Mutational analysis of a nanobody designed against a Neisseria cyclophilin-like domain

A surface that mixes carboxylates and histidines with exposed aromatic and aliphatic groups poses a double problem: a binder must cover the nonpolar parts while finding partners for the polar groups it takes out of water. The site examined here, formed by strands and loops of a cyclophilin-like domain-containing protein from Neisseria, was of this kind.

Target sequence: MQLTINNRSFTADLADTAAAQELRRLLPLTLTLQDHLGNEKHAPLPRSLPRNDSRPGRIEAGDVMLWQGDTIVVFYESFDSAYSYTRLGKIRDIEGLKQAVGKGAVDILFAAE

Starting nanobody (VHH) sequence: QVQLQESGGGLVQAGGSLRLSCAASGRTSSLKVFAWFRQTPGKEREFVAAIRLDTGYTLYADSVKGRLTISRGNAKNTVSLQMNVLKPDDTAVYYCAATEDLARPKYDYWGQGTQVTVSS

In silico complex, binder last:
């Protein structure tokens, strides 16, 4: 899966989850993602995806997660967390990701490949 | 094992200002985020503002942007909410909240609340 962010391209490996396979069927998607606290960008999906939640214990920059079946989350900072997510994918090379997503809201194109 | 105590609530005329404070005590070393919420009777708690302690990053509800300002206090483990140009609609119980987790939407600790009443 390719993420295009402010003319920068990032490659994410899709997780082996039913949610990740259903997400592939929704591509291409352009979403306006909102920032939380300088650690994640998030947006509602057009529809809910199958949940298979697990607690990672530690979020890593580049993690792409599904929160509560209906929200795509792109993490760009690593931190410990007690929250549970369904895995969607992981960005291979996070170099420049934080700069590309910037502060505030950002548009991300999610595309196959 | 964290206690939050709000202060600075009271009665103020429309157009006036108040400064709320929140102090954390107990095992505070793991706290990462402070927030303010407010609640009117019969409604759910409404997010007002949050601040990330290590970076100073702030987040505001659209309804309060430009009028309310969250900041880190001078004392360790304190935050404040400067409230300007107050309106009757700002009348609520204001709650301080804190969390050890940067992920949304979780706040682990809550204060008892302080009443703010804005008269017309």
């Amino acid at each position: 899966m390719q993420l295009t962010i402010n003319n920068r391209s990032f490659t994410a490996d899709l997780a082996d989850t039913a949610a990740a396979q259903e997400l592939r069927r929704l591509l291409p998607l352009t979403l306006t993602l909102q920032d939380h606290l300088g650690n994640e960008k998030h947006a509602p999906l057009p529809r809910s995806l199958p949940r298979n939640d697990s607690r990672p214990g530690r979020i890593e920059a580049g993690d792409v997660m599904l929160w509560q079946g209906d929200t795509i989350v792109v993490f760009y900072e690593s931190f410990d967390s007690a929250y549970s997510y369904t895995r969607l994918g992981k960005i291979r090379d996070i170099e420049g990701l934080k700069q590309a997503v910037g502060k505030g809201a950002v548009d991300i194109l999610f595309a196959a490949e | 094992q964290v206690q939050l105590q709000e202060s600075g609530g009271g009665l103020v005329q429309a157009g006036g200002s108040l400064r709320l404070s929140c102090a954390a005590s107990g095992r505070t070393s793991s706290l990462k985020v402070f927030a303010w919420f407010r609640q009117t009777p019969g409604k759910e708690r409404e997010f007002v503002a949050a601040i990330r302690l290590d970076t100073g990053y702030t987040l505001y509800a659209d309804s309060v942007k430009g009028r309310l300002t969250i900041s880190r206090g001078n004392a360790k483990n304190t935050v404040s909410l400067q409230m300007n140009v107050l309106k009757p609609d700002d009348t609520a119980v204001y709650y301080c909240a804190a969390t050890e987790d940067l992920a949304r939407p979780k706040y682990d600790y809550w204060g008892q609340g302080t009443q703010v009443t804005v008269s017309s």

All structures and outcomes reflect how a predictive model saw the interface, and none was measured in a laboratory. Residues are numbered sequentially along each chain, not by an antibody convention.

In the starting design, binder residues 101 to 106 of CDR3 met target H36, N39, E40, H42, W67 and the loop from F79 to Y83. Binder V33 in CDR1 and R52 and Y57 in CDR2 gathered around target L37. Each trial was built on and compared with the working design, the best obtained up to that point.

Trial 1. D101N with A103G was predicted to be strongly deleterious. Binder D101 had hydrogen-bonded to target S81 and the backbone of A82, while A103 had rested against target F79 and Y83. The variant could not be placed reliably on the target. Loss of the charge, loss of the methyl group or added flexibility in CDR3 could each have been responsible.

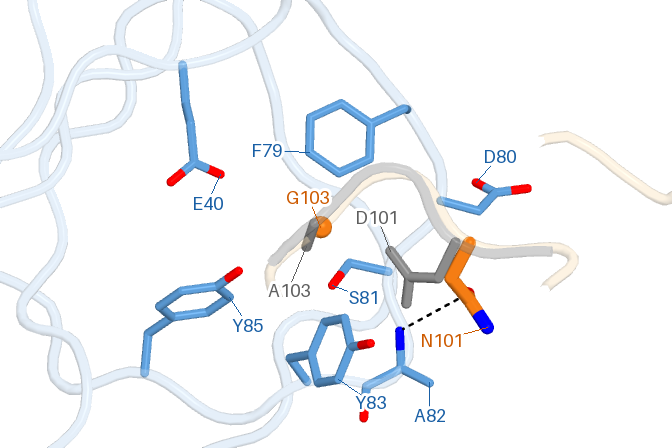
Binder A103G and D101N near target F79, S81, A82 and Y83, with old side chains in gray, new ones in orange and target residues in blue. Dashes in these pictures mark polar contacts in a single prediction; the description keeps to bonds found in a majority of the models.

Trial 2. The calculation heavily disfavored D101F with R104N. Binder R104 had lain against target H36, E40, H42 and W67, with a hydrogen bond to H42 and another from its backbone to E40. No dependable binding mode emerged. Asparagine may have been too short to cover that patch, and the phenylalanine side chain could not reproduce the hydrogen bonding of D101.

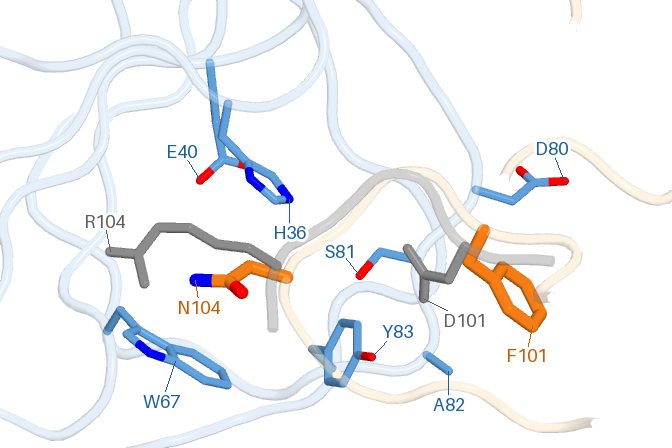
Binder R104N and D101F with target H36, E40, W67, S81 and Y83.

Trial 3. R52H with D101Q was far inferior by the score. Binder R52 had formed a salt bridge with target E77 and a hydrogen bond to the backbone of L37. The variant's position was uncertain, but the shorter, mostly neutral histidine would be unlikely to keep both links. Glutamine also changed the length and charge of the side chain facing target S81.

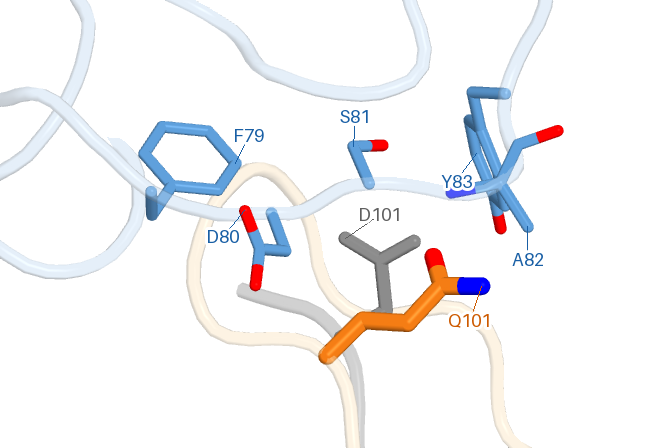
Binder D101Q, overlaid on the earlier design's pose, beside target residues F79 to Y83.

Trial 4. V33I with R104I was predicted to weaken binding greatly. Binder V33 had touched target L37, and isoleucine added bulk there, while the second mutation removed the polar group of R104 beside target H42. Without a trustworthy model of the complex, the loss could not be assigned to either change.

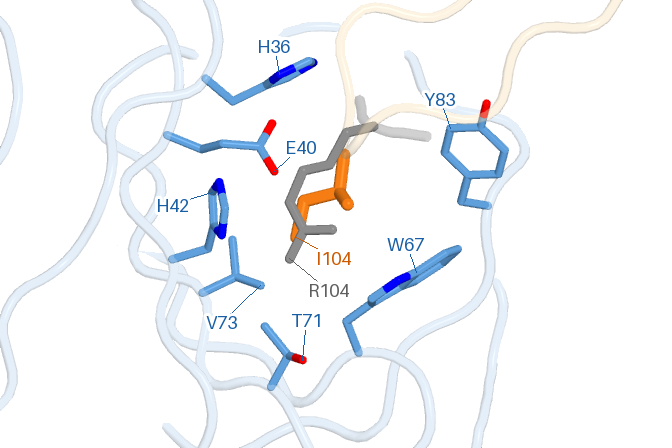
Binder R104I among target H36, E40, H42 and W67.

Trial 5. R52K with T99K was strongly disfavored by the calculation. Binder T99, in CDR3, had made no consistent target contact, and the variant had no well-defined placement. Lysine kept the charge at position 52, but may have lacked the reach and geometry with which arginine engaged both target E77 and L37. An effect of K99 could not be excluded.

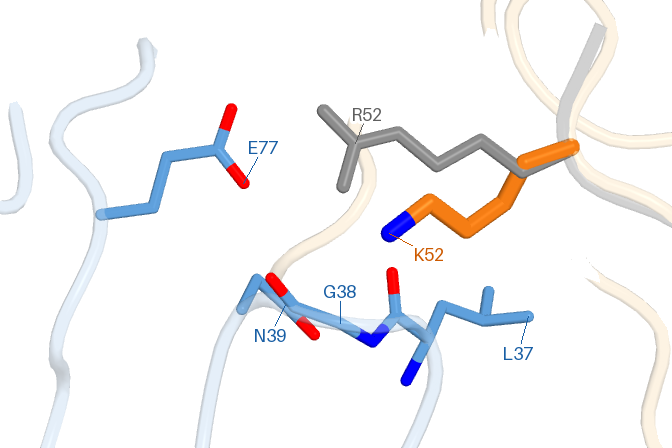
Binder R52K, superimposed on the earlier design's pose, with target L37, G38, N39 and E77.

Trial 6. D101W with L102T was predicted to be highly deleterious. Binder L102 had leaned on target F79 while its backbone hydrogen-bonded to H36 and N39. The new contacts could not be established. Tryptophan probably fitted poorly at the small polar site by target S81, and β-branched threonine may have distorted CDR3. The starting sequence remained the working design.

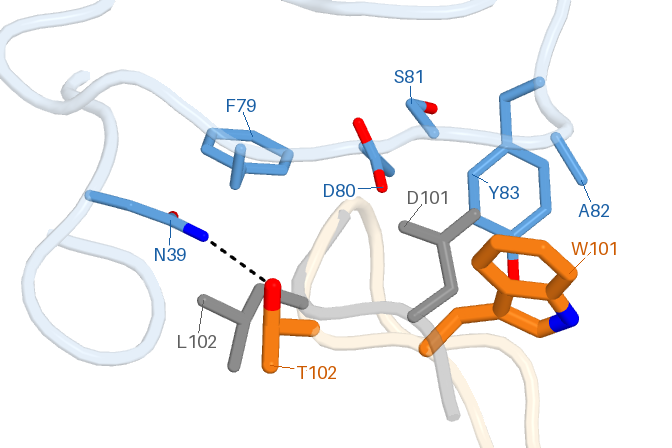
Binder D101W and L102T with target N39, F79, S81 and A82.

Trial 7. R104I with P105G was predicted to strengthen binding greatly. Binder I104 gave up arginine's hydrogen bond to target H42 and its contact with W67, but still lay against H36, E40 and H42, and its backbone now bonded to H36 as well as E40. G105 only grazed target W67 and Y83, against which proline had packed. Glycine may have let the loop settle into a better backbone arrangement. Because R104I had also appeared in trial 4, its outcome evidently depended on the accompanying mutation. Both changes were carried into the working design.

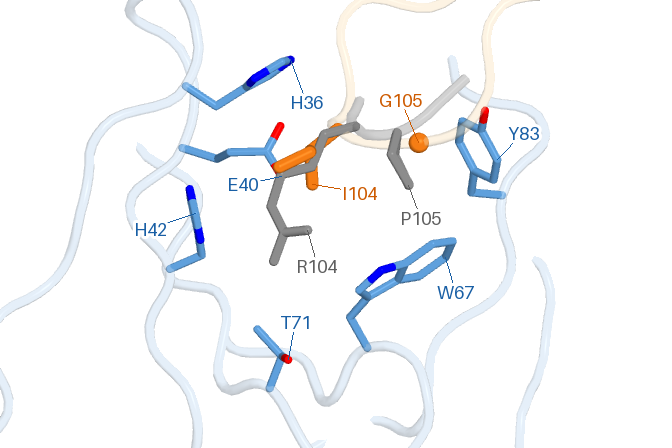
Binder R104I and P105G with target H36, E40, H42, W67 and Y83.

Trial 8. By the score, R52K with Y57H was far inferior. Binder Y57 had hydrogen-bonded to target D35 and covered L37 and G38, while R52 had engaged both L37 and E77. The variant could not be positioned with confidence. This second loss with R52K suggested that positive charge alone did not replace arginine, although the mutation was again paired.

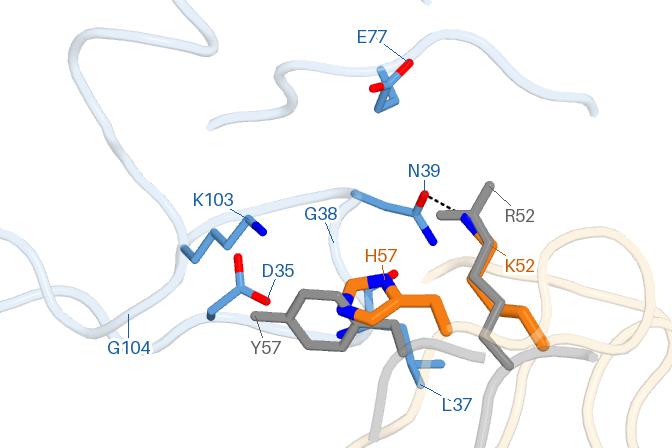
Binder R52K and Y57H near target D35, L37, G38 and E77.

Trial 9. Y57T with L59V, both in CDR2, was predicted to weaken binding. Binder T57 kept contact with target L37 but lost G38 and the hydrogen bond to D35. V59 packed against target L37, whereas leucine had only brushed D35, H36 and L37. That gain apparently did not offset the other changes, and neither mutation was kept.

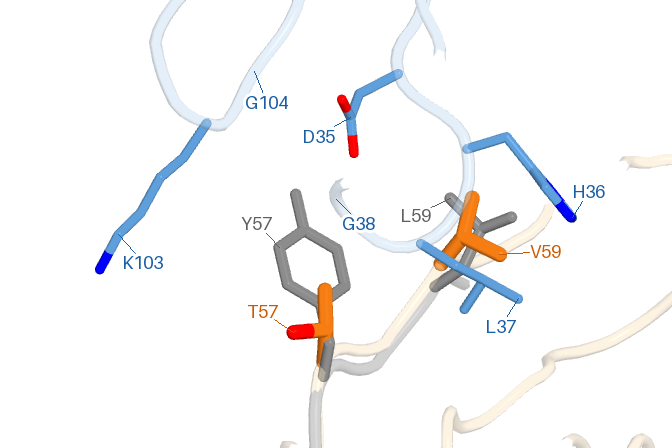
Binder Y57T and L59V beside target D35, H36, L37 and G38.

Trial 10. The calculation strongly disfavored I104R with G105L. The restored arginine lay against target Y83, abandoning isoleucine's contacts with H36, E40 and H42 and both backbone hydrogen bonds. Binder L105 met target H36, whereas glycine had been near W67 and Y83. This exchange of partners suggested that the loop had rearranged unfavorably.

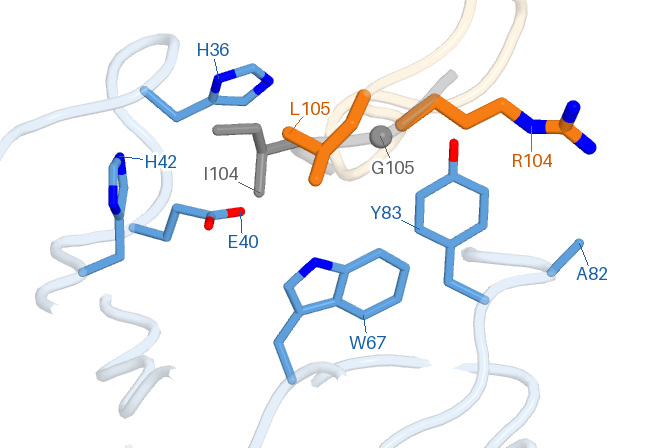
Binder I104R and G105L with target H36, E40, H42, W67 and Y83.

Trial 11. L102F with I104Y was predicted to be markedly deleterious. Binder F102 kept target F79 and the backbone bond to H36 but lost that to N39. Y104 reached target W67, yet lost packing against E40 and its own backbone bond to H36. The salt bridge between binder R52 and target E77 also disappeared, suggesting that the larger rings had shifted the nanobody.

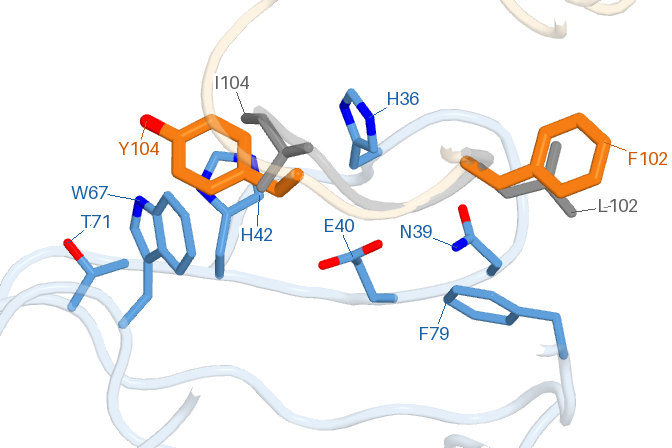
Binder I104Y and L102F with target H36, N39, E40, W67 and F79.

Trial 12. Y57D with T99K was superior by the score. Binder D57 retained contact with target L37 but lost G38 and the hydrogen bond to D35, while K99 gained only a glancing contact with target Y83. These contacts did not explain the improvement. Both mutations entered the working design, and the tolerance of K99 here pointed to R52K as the likelier liability in trial 5.

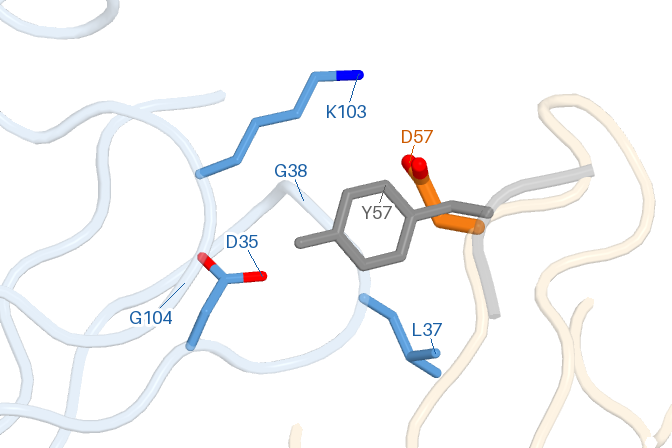
Binder Y57D near target D35, L37, G38 and K103.

Trial 13. T58H with G105F was predicted to weaken binding substantially. Binder position 58, in CDR2, made only marginal contact with target L37 before and after. F105 packed against target W67, which glycine had scarcely reached. As in trial 10, a large side chain at position 105 may have cost more in loop conformation than it returned in contact, although H58 could have contributed.

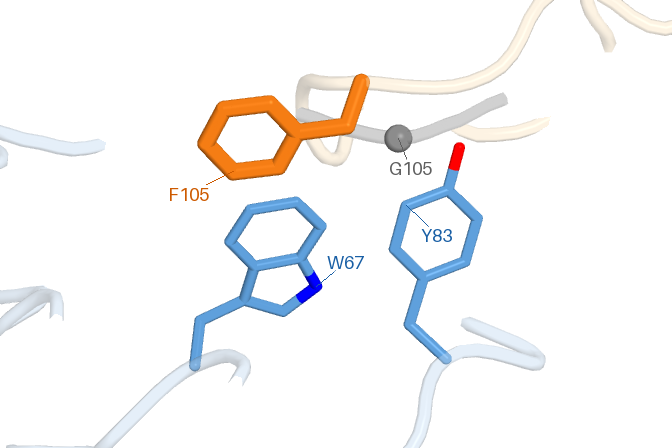
Binder G105F beside target W67 and Y83.

Trial 14. R52Y with G105Q was heavily disfavored by the calculation. No reliable complex was obtained. Tyrosine could not replace the salt bridge from binder R52 to target E77, and glutamine removed the backbone freedom of glycine near target W67 and Y83. Either change might have accounted for the loss.

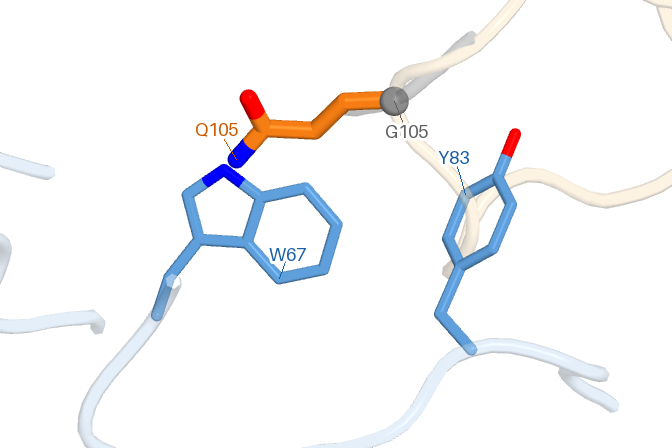
Binder G105Q, overlaid on the earlier design's pose, with target W67 and Y83.

Trial 15. L102N with K106D was predicted to be neutral. Binder N102 kept contact with target F79 and the backbone bond to H36, losing the one to N39, which therefore appeared dispensable here. D106 bonded to target Y83 through its backbone just as lysine had, which may explain why charge reversal was tolerated. The working design was unchanged.

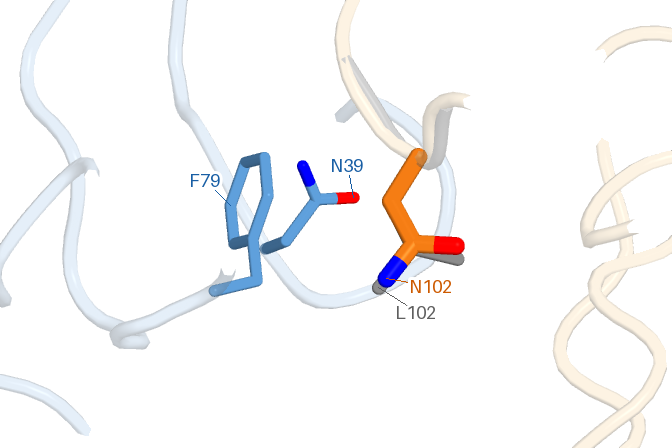
Binder L102N with target N39 and F79.

Trial 16. S30G with K106D was about equivalent to the working design by the score. Binder position 30, in CDR1, had no persistent target contact with either residue, and D106 again preserved the backbone bond to target Y83. Neither side chain appeared important to the interface, and the mutations were not adopted.

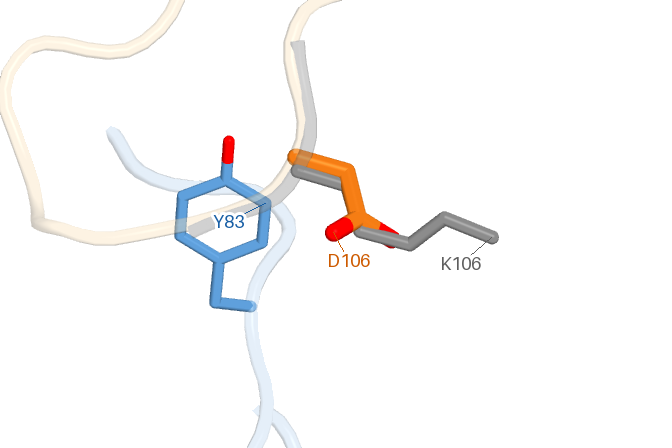
Binder K106D beside target Y83.

The best design overall was that of trial 12, carrying Y57D, T99K, R104I and P105G. It was far superior to the starting design by the score, and its interface was predicted with confidence.

Final sequence: QVQLQESGGGLVQAGGSLRLSCAASGRTSSLKVFAWFRQTPGKEREFVAAIRLDTGDTLYADSVKGRLTISRGNAKNTVSLQMNVLKPDDTAVYYCAAKEDLAIGKYDYWGQGTQVTVSS

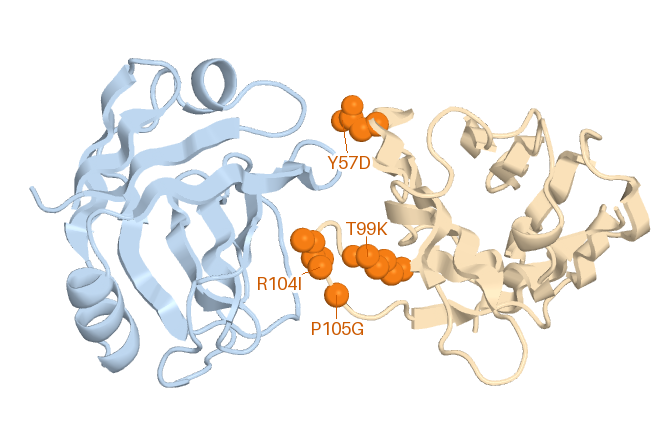
The whole final complex, with the target in pale blue, the binder in pale orange and side chains that differ from the start as orange spheres.

Taken together, the predictions favored a binder whose CDR3 lay close to the target through compact side chains and backbone hydrogen bonds. Because mutations came in pairs, the preferences at single positions remained inferences. The preferred loop had aspartate at 101 for target S81 and A82, alanine at 103 against F79 and Y83, and isoleucine at 104 against H36, E40 and H42, followed by glycine at 105. Position 102 accepted leucine or asparagine against target F79, and position 106 accepted either charge.

Outside CDR3, the predictions favored arginine at 52, linking target E77 and the backbone of L37, with binder V33, A50 and D57 also enclosing L37. Aspartate at 57 was favored in combination with lysine at 99. The calculations argued against replacing R52 or D101, placing aromatic rings at 102 and 104 together, or putting a large side chain at 105, even where the change gained contact with target W67.